The binder, an antibody Fv, covers a mostly helical surface of a Bacillus acyl carrier protein, where hydrophobic side chains lie among acidic and polar ones. All structures and binding effects here come from computation, not measurement.

Target: MSETISKKVRLIISDVAEMEIEQIDFNSDLIDDLGIDSMMTLEIVTELERTFHIKLEEEELQDITDVNSVIEVVSKKIK

Starting design: VH: EVKLLESGPGLVQPSQTLSLTCTVSGFSLRKSALSWVRQPPGKGLEWIAAIWGKRNTYYNSALKSRLSINRDTSKSQVFLKMNSLQTEDTAIYFCTRLHLFTMRYYWGPGTMVTVSS VL: DIQMTQSPPSLSASLGDKVTITCQASQDVIPLIAWYQQKPGKAPRQLIRYASELVLGTPSRFSGSGSGRDFSFSISNVASEDIASYYCLQLIDPPTFGAGTKLEIK

Co-folded model of the target and the binder:
Amino acid sequence: MSETISKKVRLIISDVAEMEIEQIDFNSDLIDDLGIDSMMTLEIVTELERTFHIKLEEEELQDITDVNSVIEVVSKKIK
Amino acid sequence: EVKLLESGPGLVQPSQTLSLTCTVSGFSLRKSALSWVRQPPGKGLEWIAAIWGKRNTYYNSALKSRLSINRDTSKSQVFLKMNSLQTEDTAIYFCTRLHLFTMRYYWGPGTMVTVSS
Amino acid sequence: DIQMTQSPPSLSASLGDKVTITCQASQDVIPLIAWYQQKPGKAPRQLIRYASELVLGTPSRFSGSGSGRDFSFSISNVASEDIASYYCLQLIDPPTFGAGTKLEIK
Repeated sequence: MSETISKKVRLIISDVAEMEIEQIDFNSDLIDDLGIDSMMTLEIVTELERTFHIKLEEEELQDITDVNSVIEVVSKKIK
Repeated sequence: EVKLLESGPGLVQPSQTLSLTCTVSGFSLRKSALSWVRQPPGKGLEWIAAIWGKRNTYYNSALKSRLSINRDTSKSQVFLKMNSLQTEDTAIYFCTRLHLFTMRYYWGPGTMVTVSS
Repeated sequence: DIQMTQSPPSLSASLGDKVTITCQASQDVIPLIAWYQQKPGKAPRQLIRYASELVLGTPSRFSGSGSGRDFSFSISNVASEDIASYYCLQLIDPPTFGAGTKLEIK
């Protein structure tokens, strides 16, 4: 399950950022390494909520900084 | 605790170059977007420049030819240069930090810049 | 750059009133609108993100709505601490502010 969540999250990020999935490491900074901007963050959040059938609140979004933190936030919310 | 502090020259003369520094703590510049916003006395807010990531810099189009924004992540500092100052550039200059996933801005107290002969 | 036309430039209200401020964008900005309060001599304080979502710590008497190009911000039960200027900000790059609305209490 966590490997499935990890793969789906990386695919969403790779699609929105228009990068190859091999360029996206768990420790990649979303801003500094992947160049995510304000439009991309809206797209990523929207696609995460759709894919995992969840609603991400401001408190949960504050913890997001890198790919691994996205996976952690989604994993907590699904449980 | 997130903190931002602007520093600058206070008083400058027309035609000179403004150099401002924003020093931050409580977060990493590598993981945040930073902007400069100014406010002339008694007037509204005007966004002027932003930097995030290694390659993303953005400028207010009316000011772009005079602006340069840079950062030094090892010193936790962001820098703004504005060339060819005029008296209309007199304003309080604020540094802000945007958390992109919450779309929350965090602000410094601002620094006053007066452009006068 | 996207222009934000904010109305009215000033409002005078009595305690307990409801007031409404509007912003119109020169092009579609989706819900990427924030609303700010600024008291004299202070840095702006963000009240609303994504057009309608209150940020943590914003009192429930504040609200926002709209999409596309047309956005509204309202204060219910205006209180003396609401004396401030209010600004919309669109977050499509580059960001741009509305001209502001000064709220005064009679």

Numbering is sequential along each chain. Binder residues are marked VH or VL, and unmarked residues are the target's. Each candidate is built on the incumbent, the best design so far, and its mutations are kept only if it takes over.

Problem: Is a candidate with glutamine in place of VH Met103 and asparagine in place of VL Leu91 predicted to bind more strongly? The methionine rests against Ser38, and the leucine's backbone hydrogen-bonds to that serine.

Solution: Yes, it appears to, and it becomes the incumbent. Both new residues hydrogen-bond to Ser38, though VH Leu100 loses its backbone bond to Thr41. Amides probably suit the serine's hydroxyl better than hydrophobic groups do.

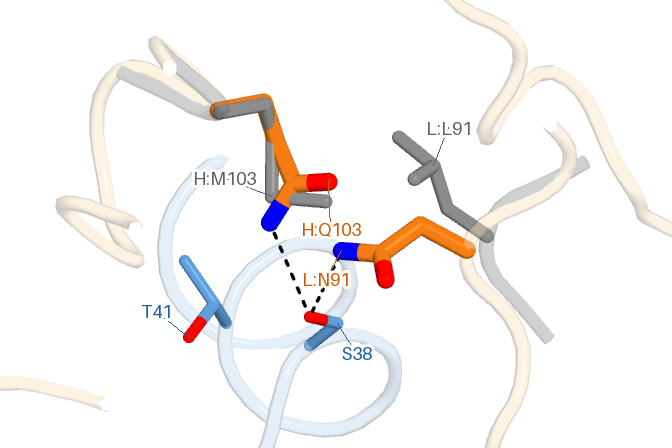
VH Met103 to glutamine and VL Leu91 to asparagine near Ser38 and Thr41, with old side chains gray, new ones orange and target residues blue. Here and below, any dashes link polar atoms that lie close in one sampled model; only those that persist from model to model count as bonds in the text.

Problem: Is it a downgrade to put alanine in place of VH Ser32, tryptophan in place of VH Ala33, histidine in place of VH Gly53 and isoleucine in place of VL Pro31? The VH residues graze Ile31, the glycine also Asp32, and the proline lies against Leu42.

Solution: No, it is a predicted upgrade, and all four are kept. The tryptophan packs against Ile31 and Asp37, while the histidine meets Asp32 and hydrogen-bonds to its backbone. The other two contacts are unchanged, so the rings may help by filling empty space.

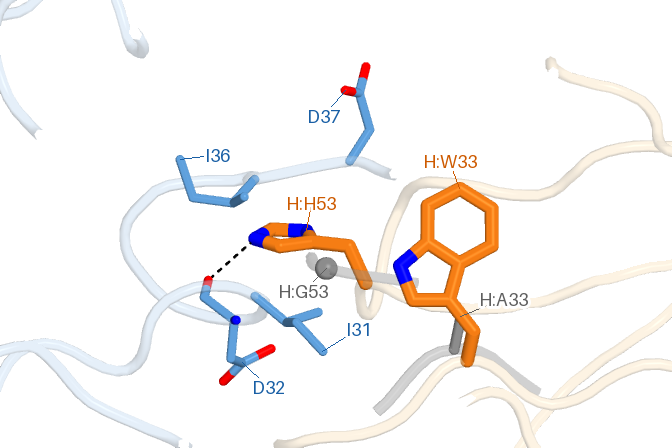
VH Gly53 to histidine and VH Ala33 to tryptophan beside Ile31, Asp32 and Asp37.

Problem: Should valine in place of VL Ile30, serine in place of VL Ile31 and alanine in place of VL Ile92 go into affinity maturation? The first isoleucine contacts Met39 and Leu42, the second Leu42 and the third Met39.

Solution: Yes, together they boost predicted binding and join the incumbent. Valine keeps both contacts, while serine and alanine only brush the target. VL Asp93 no longer sits close to Asp37, so relief of charge repulsion may outweigh the lost packing.

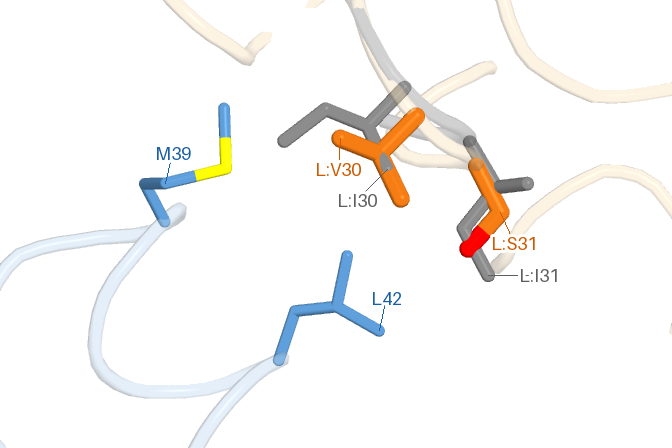
VL Ile30 to valine and VL Ile31 to serine beside Met39 and Leu42.

Problem: Could phenylalanine in place of both VH Leu100 and VH Tyr106, with valine in place of VL Ala92, weaken the interaction? The leucine covers Ile31, Asp37 and Ser38, the tyrosine hydrogen-bonds to Gln62, and the alanine skims Met39.

Solution: Yes, the modelled interaction is far weaker. VH Phe100 keeps the leucine's contacts and adds a backbone bond to Thr41, and valine packs against Met39. VH Phe106, lacking a hydroxyl, loses Gln62, which may account for part of the drop.

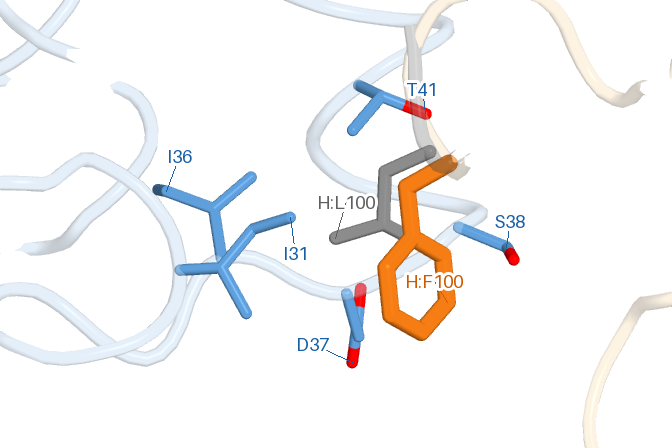
VH Leu100 to phenylalanine near Ile31, Asp37, Ser38 and Thr41.

Problem: Does valine in place of both VH Leu100 and VL Leu56 give stronger predicted binding? The first leucine contacts Ile31, Asp37 and Ser38. The second lies along Glu58 and Glu59, with a backbone bond to Glu58.

Solution: No, it appears to bind more weakly. VH Val100 keeps Ile31 but trades Asp37 and Ser38 for packing and a backbone bond at Thr41. VL Val56 loses Glu59, and VH Phe101 slips off Ile44. The shorter side chains probably lack the necessary reach.

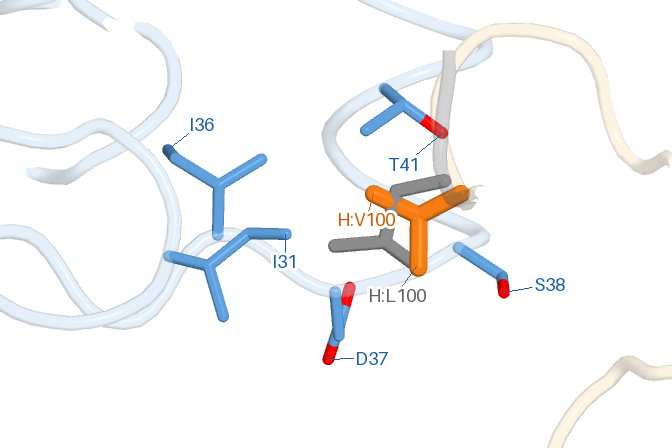
VH Leu100 to valine near Ile31, Asp37, Ser38 and Thr41.

Problem: Is threonine in place of VH Leu100, with lysine in place of VH Phe101, a step down? The leucine spans Ile31, Asp37 and Ser38, and the phenylalanine nestles among Leu30, Thr41, Ile44, Val45, Leu61 and Ile64.

Solution: Yes, a large predicted downgrade, with no reliable binding arrangement. A likely cause is the cost of burying a charge in that hydrophobic pocket, though threonine may contribute.

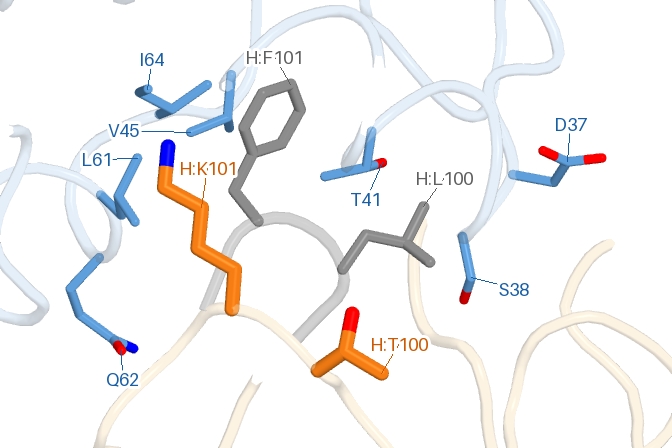
VH Phe101 to lysine and VH Leu100 to threonine, laid onto the earlier design's pose near Thr41, Val45, Leu61 and Ile64.

Problem: Should maturation take up alanine in place of VL Ser31 and VL Arg49, isoleucine in place of VL Leu32, and glycine in place of VL Glu53? The serine grazes Leu42, and the leucine contacts Ser38, Met39 and Leu42. The arginine forms a salt bridge with Glu58, and the glutamate with Lys55.

Solution: No, they badly undermine predicted binding. Both salt bridges vanish, isoleucine misses Met39, and VL Leu56 leaves Glu59. VL Ala92 gains Met39, but that probably cannot offset the lost charge pairs.

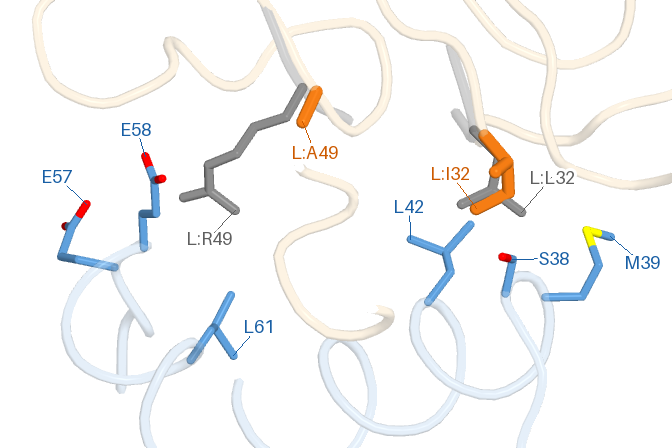
VL Leu32 to isoleucine and VL Arg49 to alanine near Met39, Leu42 and Glu58.

Problem: Could threonine in place of VH Leu100 and aspartate in place of VL Val30 weaken binding? The leucine rests on Ile31, Asp37 and Ser38, the valine on Met39 and Leu42.

Solution: Yes, the predicted loss is large. Threonine makes only glancing contact with Ile31, Ser38 and Thr41, while aspartate holds a charge against Met39 and Leu42. Either the thinner packing or the poorly solvated charge could be responsible.

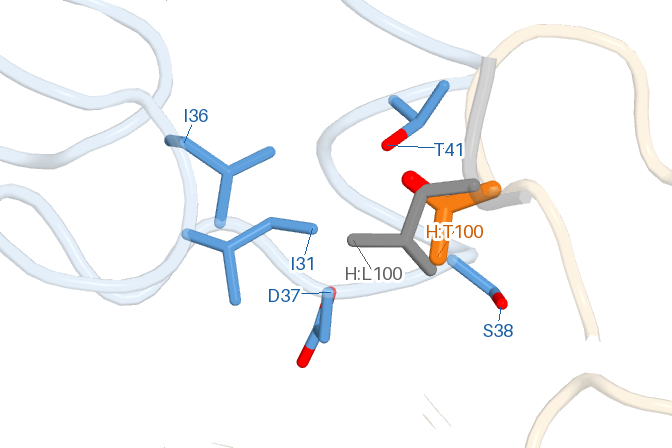
VH Leu100 to threonine near Ile31, Ser38 and Thr41.

Problem: Is histidine in place of both VH Tyr106 and VL Leu32 expected to strengthen binding? The tyrosine hydrogen-bonds to Gln62, and the leucine sits against Ser38, Met39 and Leu42.

Solution: No, binding appears far weaker, and the complex cannot be modelled with confidence. Histidine is shorter than tyrosine and more polar than leucine, so it may fit neither site.

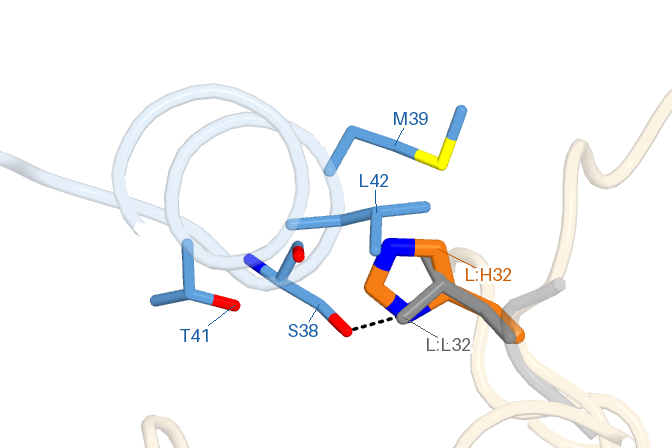
VL Leu32 to histidine near Ser38, Met39 and Leu42.

Problem: Do serine in place of VH His53, asparagine in place of VL Leu32 and arginine in place of VL Leu54 amount to a downgrade? In the incumbent, the histidine packs against Ile31 and Asp32 and bonds to the Ile31 backbone. VL Leu32 contacts Ser38, Met39 and Leu42, while VL Leu54 brushes Glu58.

Solution: Yes, a steep one in the prediction. Serine and arginine find no lasting partner. Asparagine hydrogen-bonds to Ser38, as the VL Asn91 backbone now does, but it still lies against Met39 and Leu42. That polar mismatch and the missing histidine plausibly outweigh the new bonds.

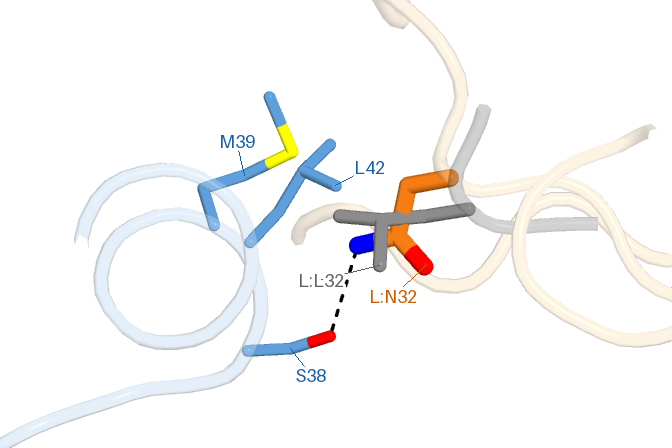
VL Leu32 to asparagine beside Ser38, Met39 and Leu42.

Problem: Do phenylalanine in place of VH Leu98 and VL Leu56, and leucine in place of VL Arg49, belong in the maturation round? VH Leu98 skims Ser38, the arginine pairs with Glu58, and VL Leu56 contacts Glu58 and Glu59.

Solution: No, predicted binding falls sharply, and no dependable pose emerges. Leucine cannot balance the charge of Glu58, and the rings may crowd their neighbours.

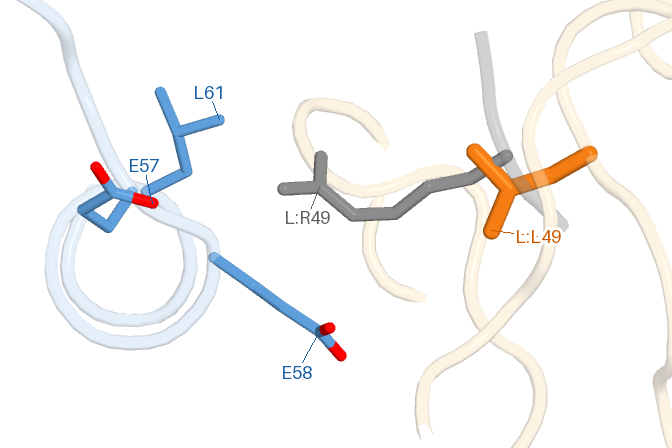
VL Arg49 to leucine near Glu57, Glu58 and Leu61.

Problem: Might serine in place of VH His53 and arginine in place of VH His99 weaken the interaction? The first histidine holds Ile31 and Asp32, and the second packs against Gln62 and bonds to its backbone.

Solution: Yes, greatly, according to the prediction. Arginine preserves both Gln62 contacts, but VH Tyr106 loses its bond there, and serine only grazes Asp32. The grip seems to loosen at both sites.

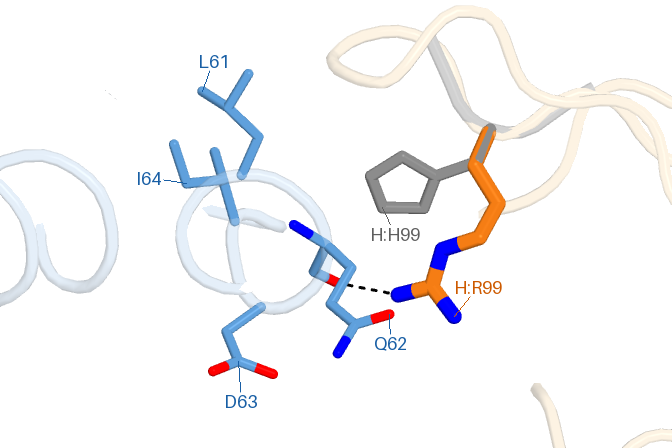
VH His99 to arginine near Leu61, Gln62 and Ile64.

Problem: Is binding predicted to improve with glycine in place of VH His53, arginine in place of VH Lys54, asparagine in place of VH His99 and aspartate in place of VL Asn91? In order, these residues hold Ile31 and Asp32, brush Asp32, hold Gln62, and hydrogen-bond to Ser38.

Solution: No, it appears weaker. Glycine barely reaches the target, asparagine keeps the Gln62 backbone bond without the packing, and VH Tyr106 loses its bond. Aspartate retains Ser38, and arginine gains a salt bridge with Asp33 that may soften the loss.

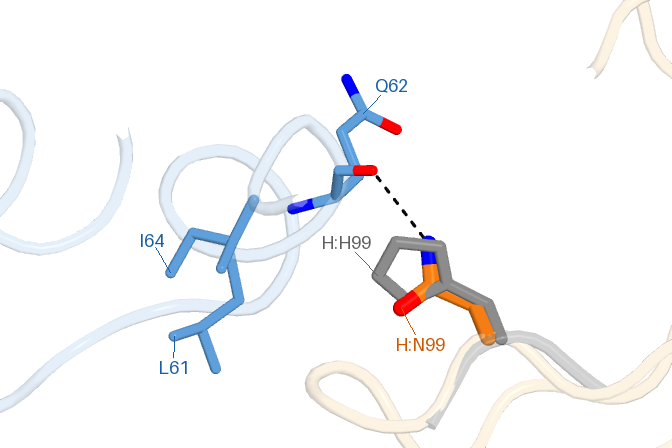
VH His99 to asparagine near Leu61, Gln62 and Ile64.

Problem: Is it a downgrade to have histidine in place of VH Arg30, phenylalanine in place of VH Leu98, serine in place of VH His99 and asparagine in place of VH Thr102? Respectively, these pair with Asp32, skim Ser38, hold Gln62, and pack against Glu58, Leu61 and Gln62.

Solution: Yes, a severe predicted one. With the pose uncertain, contacts cannot identify the cause, though giving up a salt bridge while altering three CDR-H3 residues may disrupt too much.

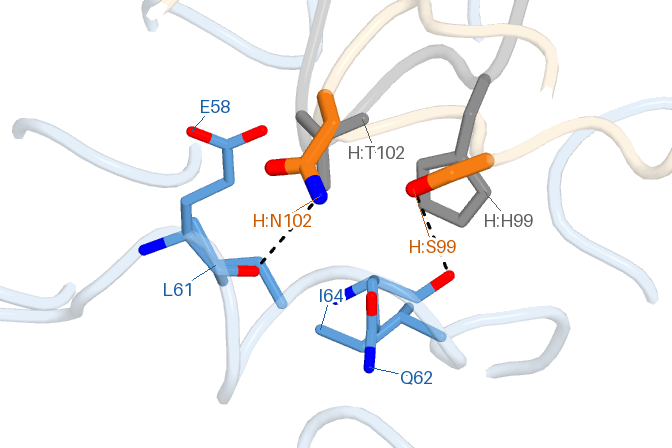
VH Thr102 to asparagine and VH His99 to serine near Glu58, Leu61 and Gln62.

Problem: Should alanine in place of VH Phe101 and valine in place of VL Leu54 go forward to maturation? The phenylalanine fills the pocket between Leu30, Thr41, Ile44, Val45, Leu61 and Ile64, while the leucine grazes Glu58.

Solution: No, they greatly reduce predicted binding. Alanine reaches only Leu61 and Ile64, valine still grazes Glu58, and VH His53 gains a bond to the Asp32 backbone. The emptied pocket is the likeliest explanation.

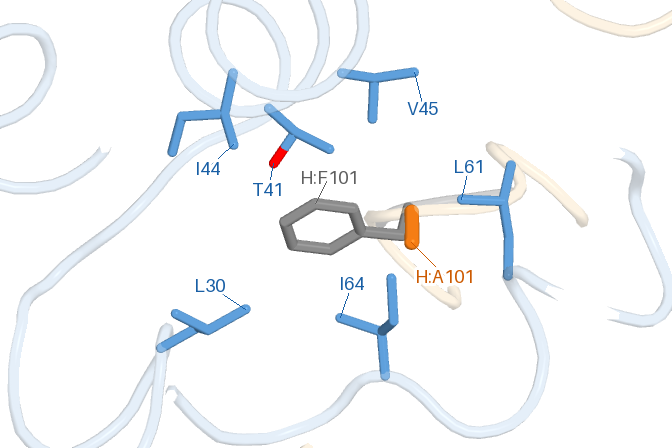
VH Phe101 to alanine among Leu30, Thr41, Ile44, Val45, Leu61 and Ile64.

Problem: Could leucine in place of VH Phe101 and VH Tyr106, methionine in place of VL Val30 and tryptophan in place of VL Ser31 weaken binding? The aromatics occupy the pocket and bond to Gln62, respectively. The valine contacts Met39 and Leu42, and the serine brushes Leu42.

Solution: Yes, the computed weakening is large, and no trustworthy pose remains. Leucine may underfill the pocket and cannot replace tyrosine's hydroxyl, while the larger VL residues may crowd Leu42.

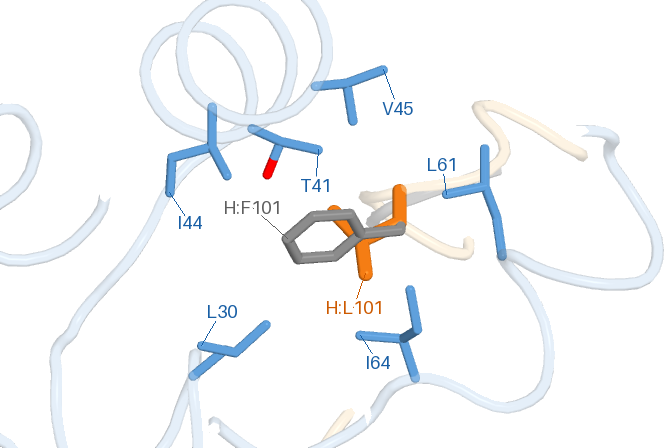
VH Phe101 to leucine among Leu30, Thr41, Ile44, Val45, Leu61 and Ile64.

Problem: Are histidine in place of VL Leu32, asparagine in place of VL Arg49 and lysine in place of VL Leu56 predicted to tighten binding? VL Leu32 contacts Ser38, Met39 and Leu42, the arginine pairs with Glu58, and VL Leu56 lies along Glu58 and Glu59.

Solution: No, binding appears much weaker. Histidine keeps only Leu42, which VL Val30 loses, and both other positions let go of Glu58. A new salt bridge from lysine to Glu59 and VH Leu100 packing against Thr41 apparently cannot compensate.

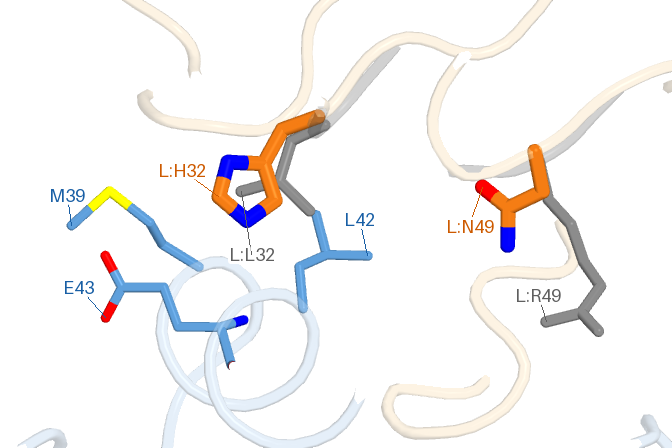
VL Leu32 to histidine and VL Arg49 to asparagine, with the old binder laid onto the new pose near Met39, Leu42 and Glu43.

The best design is the third candidate, which carries VH Ala32, Trp33, His53 and Gln103 with VL Val30, Ser31, Asn91 and Ala92. It has a confidently modelled interface and is predicted to bind far better than the start.

Final design: VH: EVKLLESGPGLVQPSQTLSLTCTVSGFSLRKAWLSWVRQPPGKGLEWIAAIWHKRNTYYNSALKSRLSINRDTSKSQVFLKMNSLQTEDTAIYFCTRLHLFTQRYYWGPGTMVTVSS VL: DIQMTQSPPSLSASLGDKVTITCQASQDVVSLIAWYQQKPGKAPRQLIRYASELVLGTPSRFSGSGSGRDFSFSISNVASEDIASYYCLQNADPPTFGAGTKLEIK

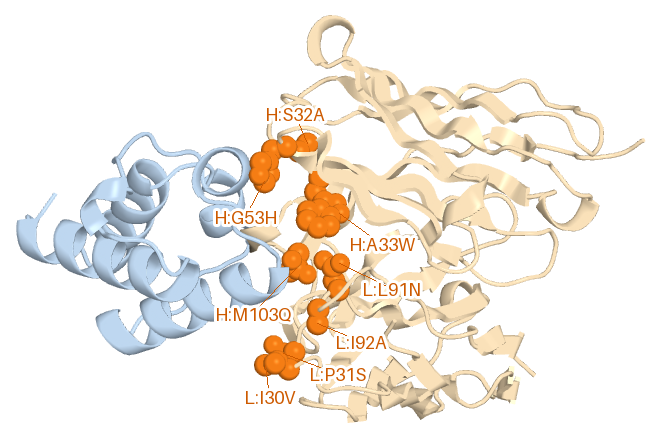
The final complex, with the target pale blue, the binder pale orange and side chains that differ from the start as orange spheres.

Because mutations always come in groups, each position's role is an inference. The predictions favor a large aromatic at VH Phe101 for the hydrophobic pocket, flanked by VH Leu100 and VH Thr102, and nonpolar VL Val30 and VL Leu32 over Met39 and Leu42. They favor amides at VH Gln103 and VL Asn91 for Ser38, VH His53 against Ile31 and Asp32, and VH His99 and VH Tyr106 at Gln62.

Around the edge, the favored design matches charges: VH Lys31 with Asp29, VH Arg30 with Asp32, VH Arg104 and VL Arg49 with Glu58, and VL Glu53 with Lys55. The predictions argue against shrinking or charging the pocket residue, placing polar groups on the Met39 and Leu42 patch, leaving an acid close to Asp37, or giving up the contacts at Glu58 and Gln62.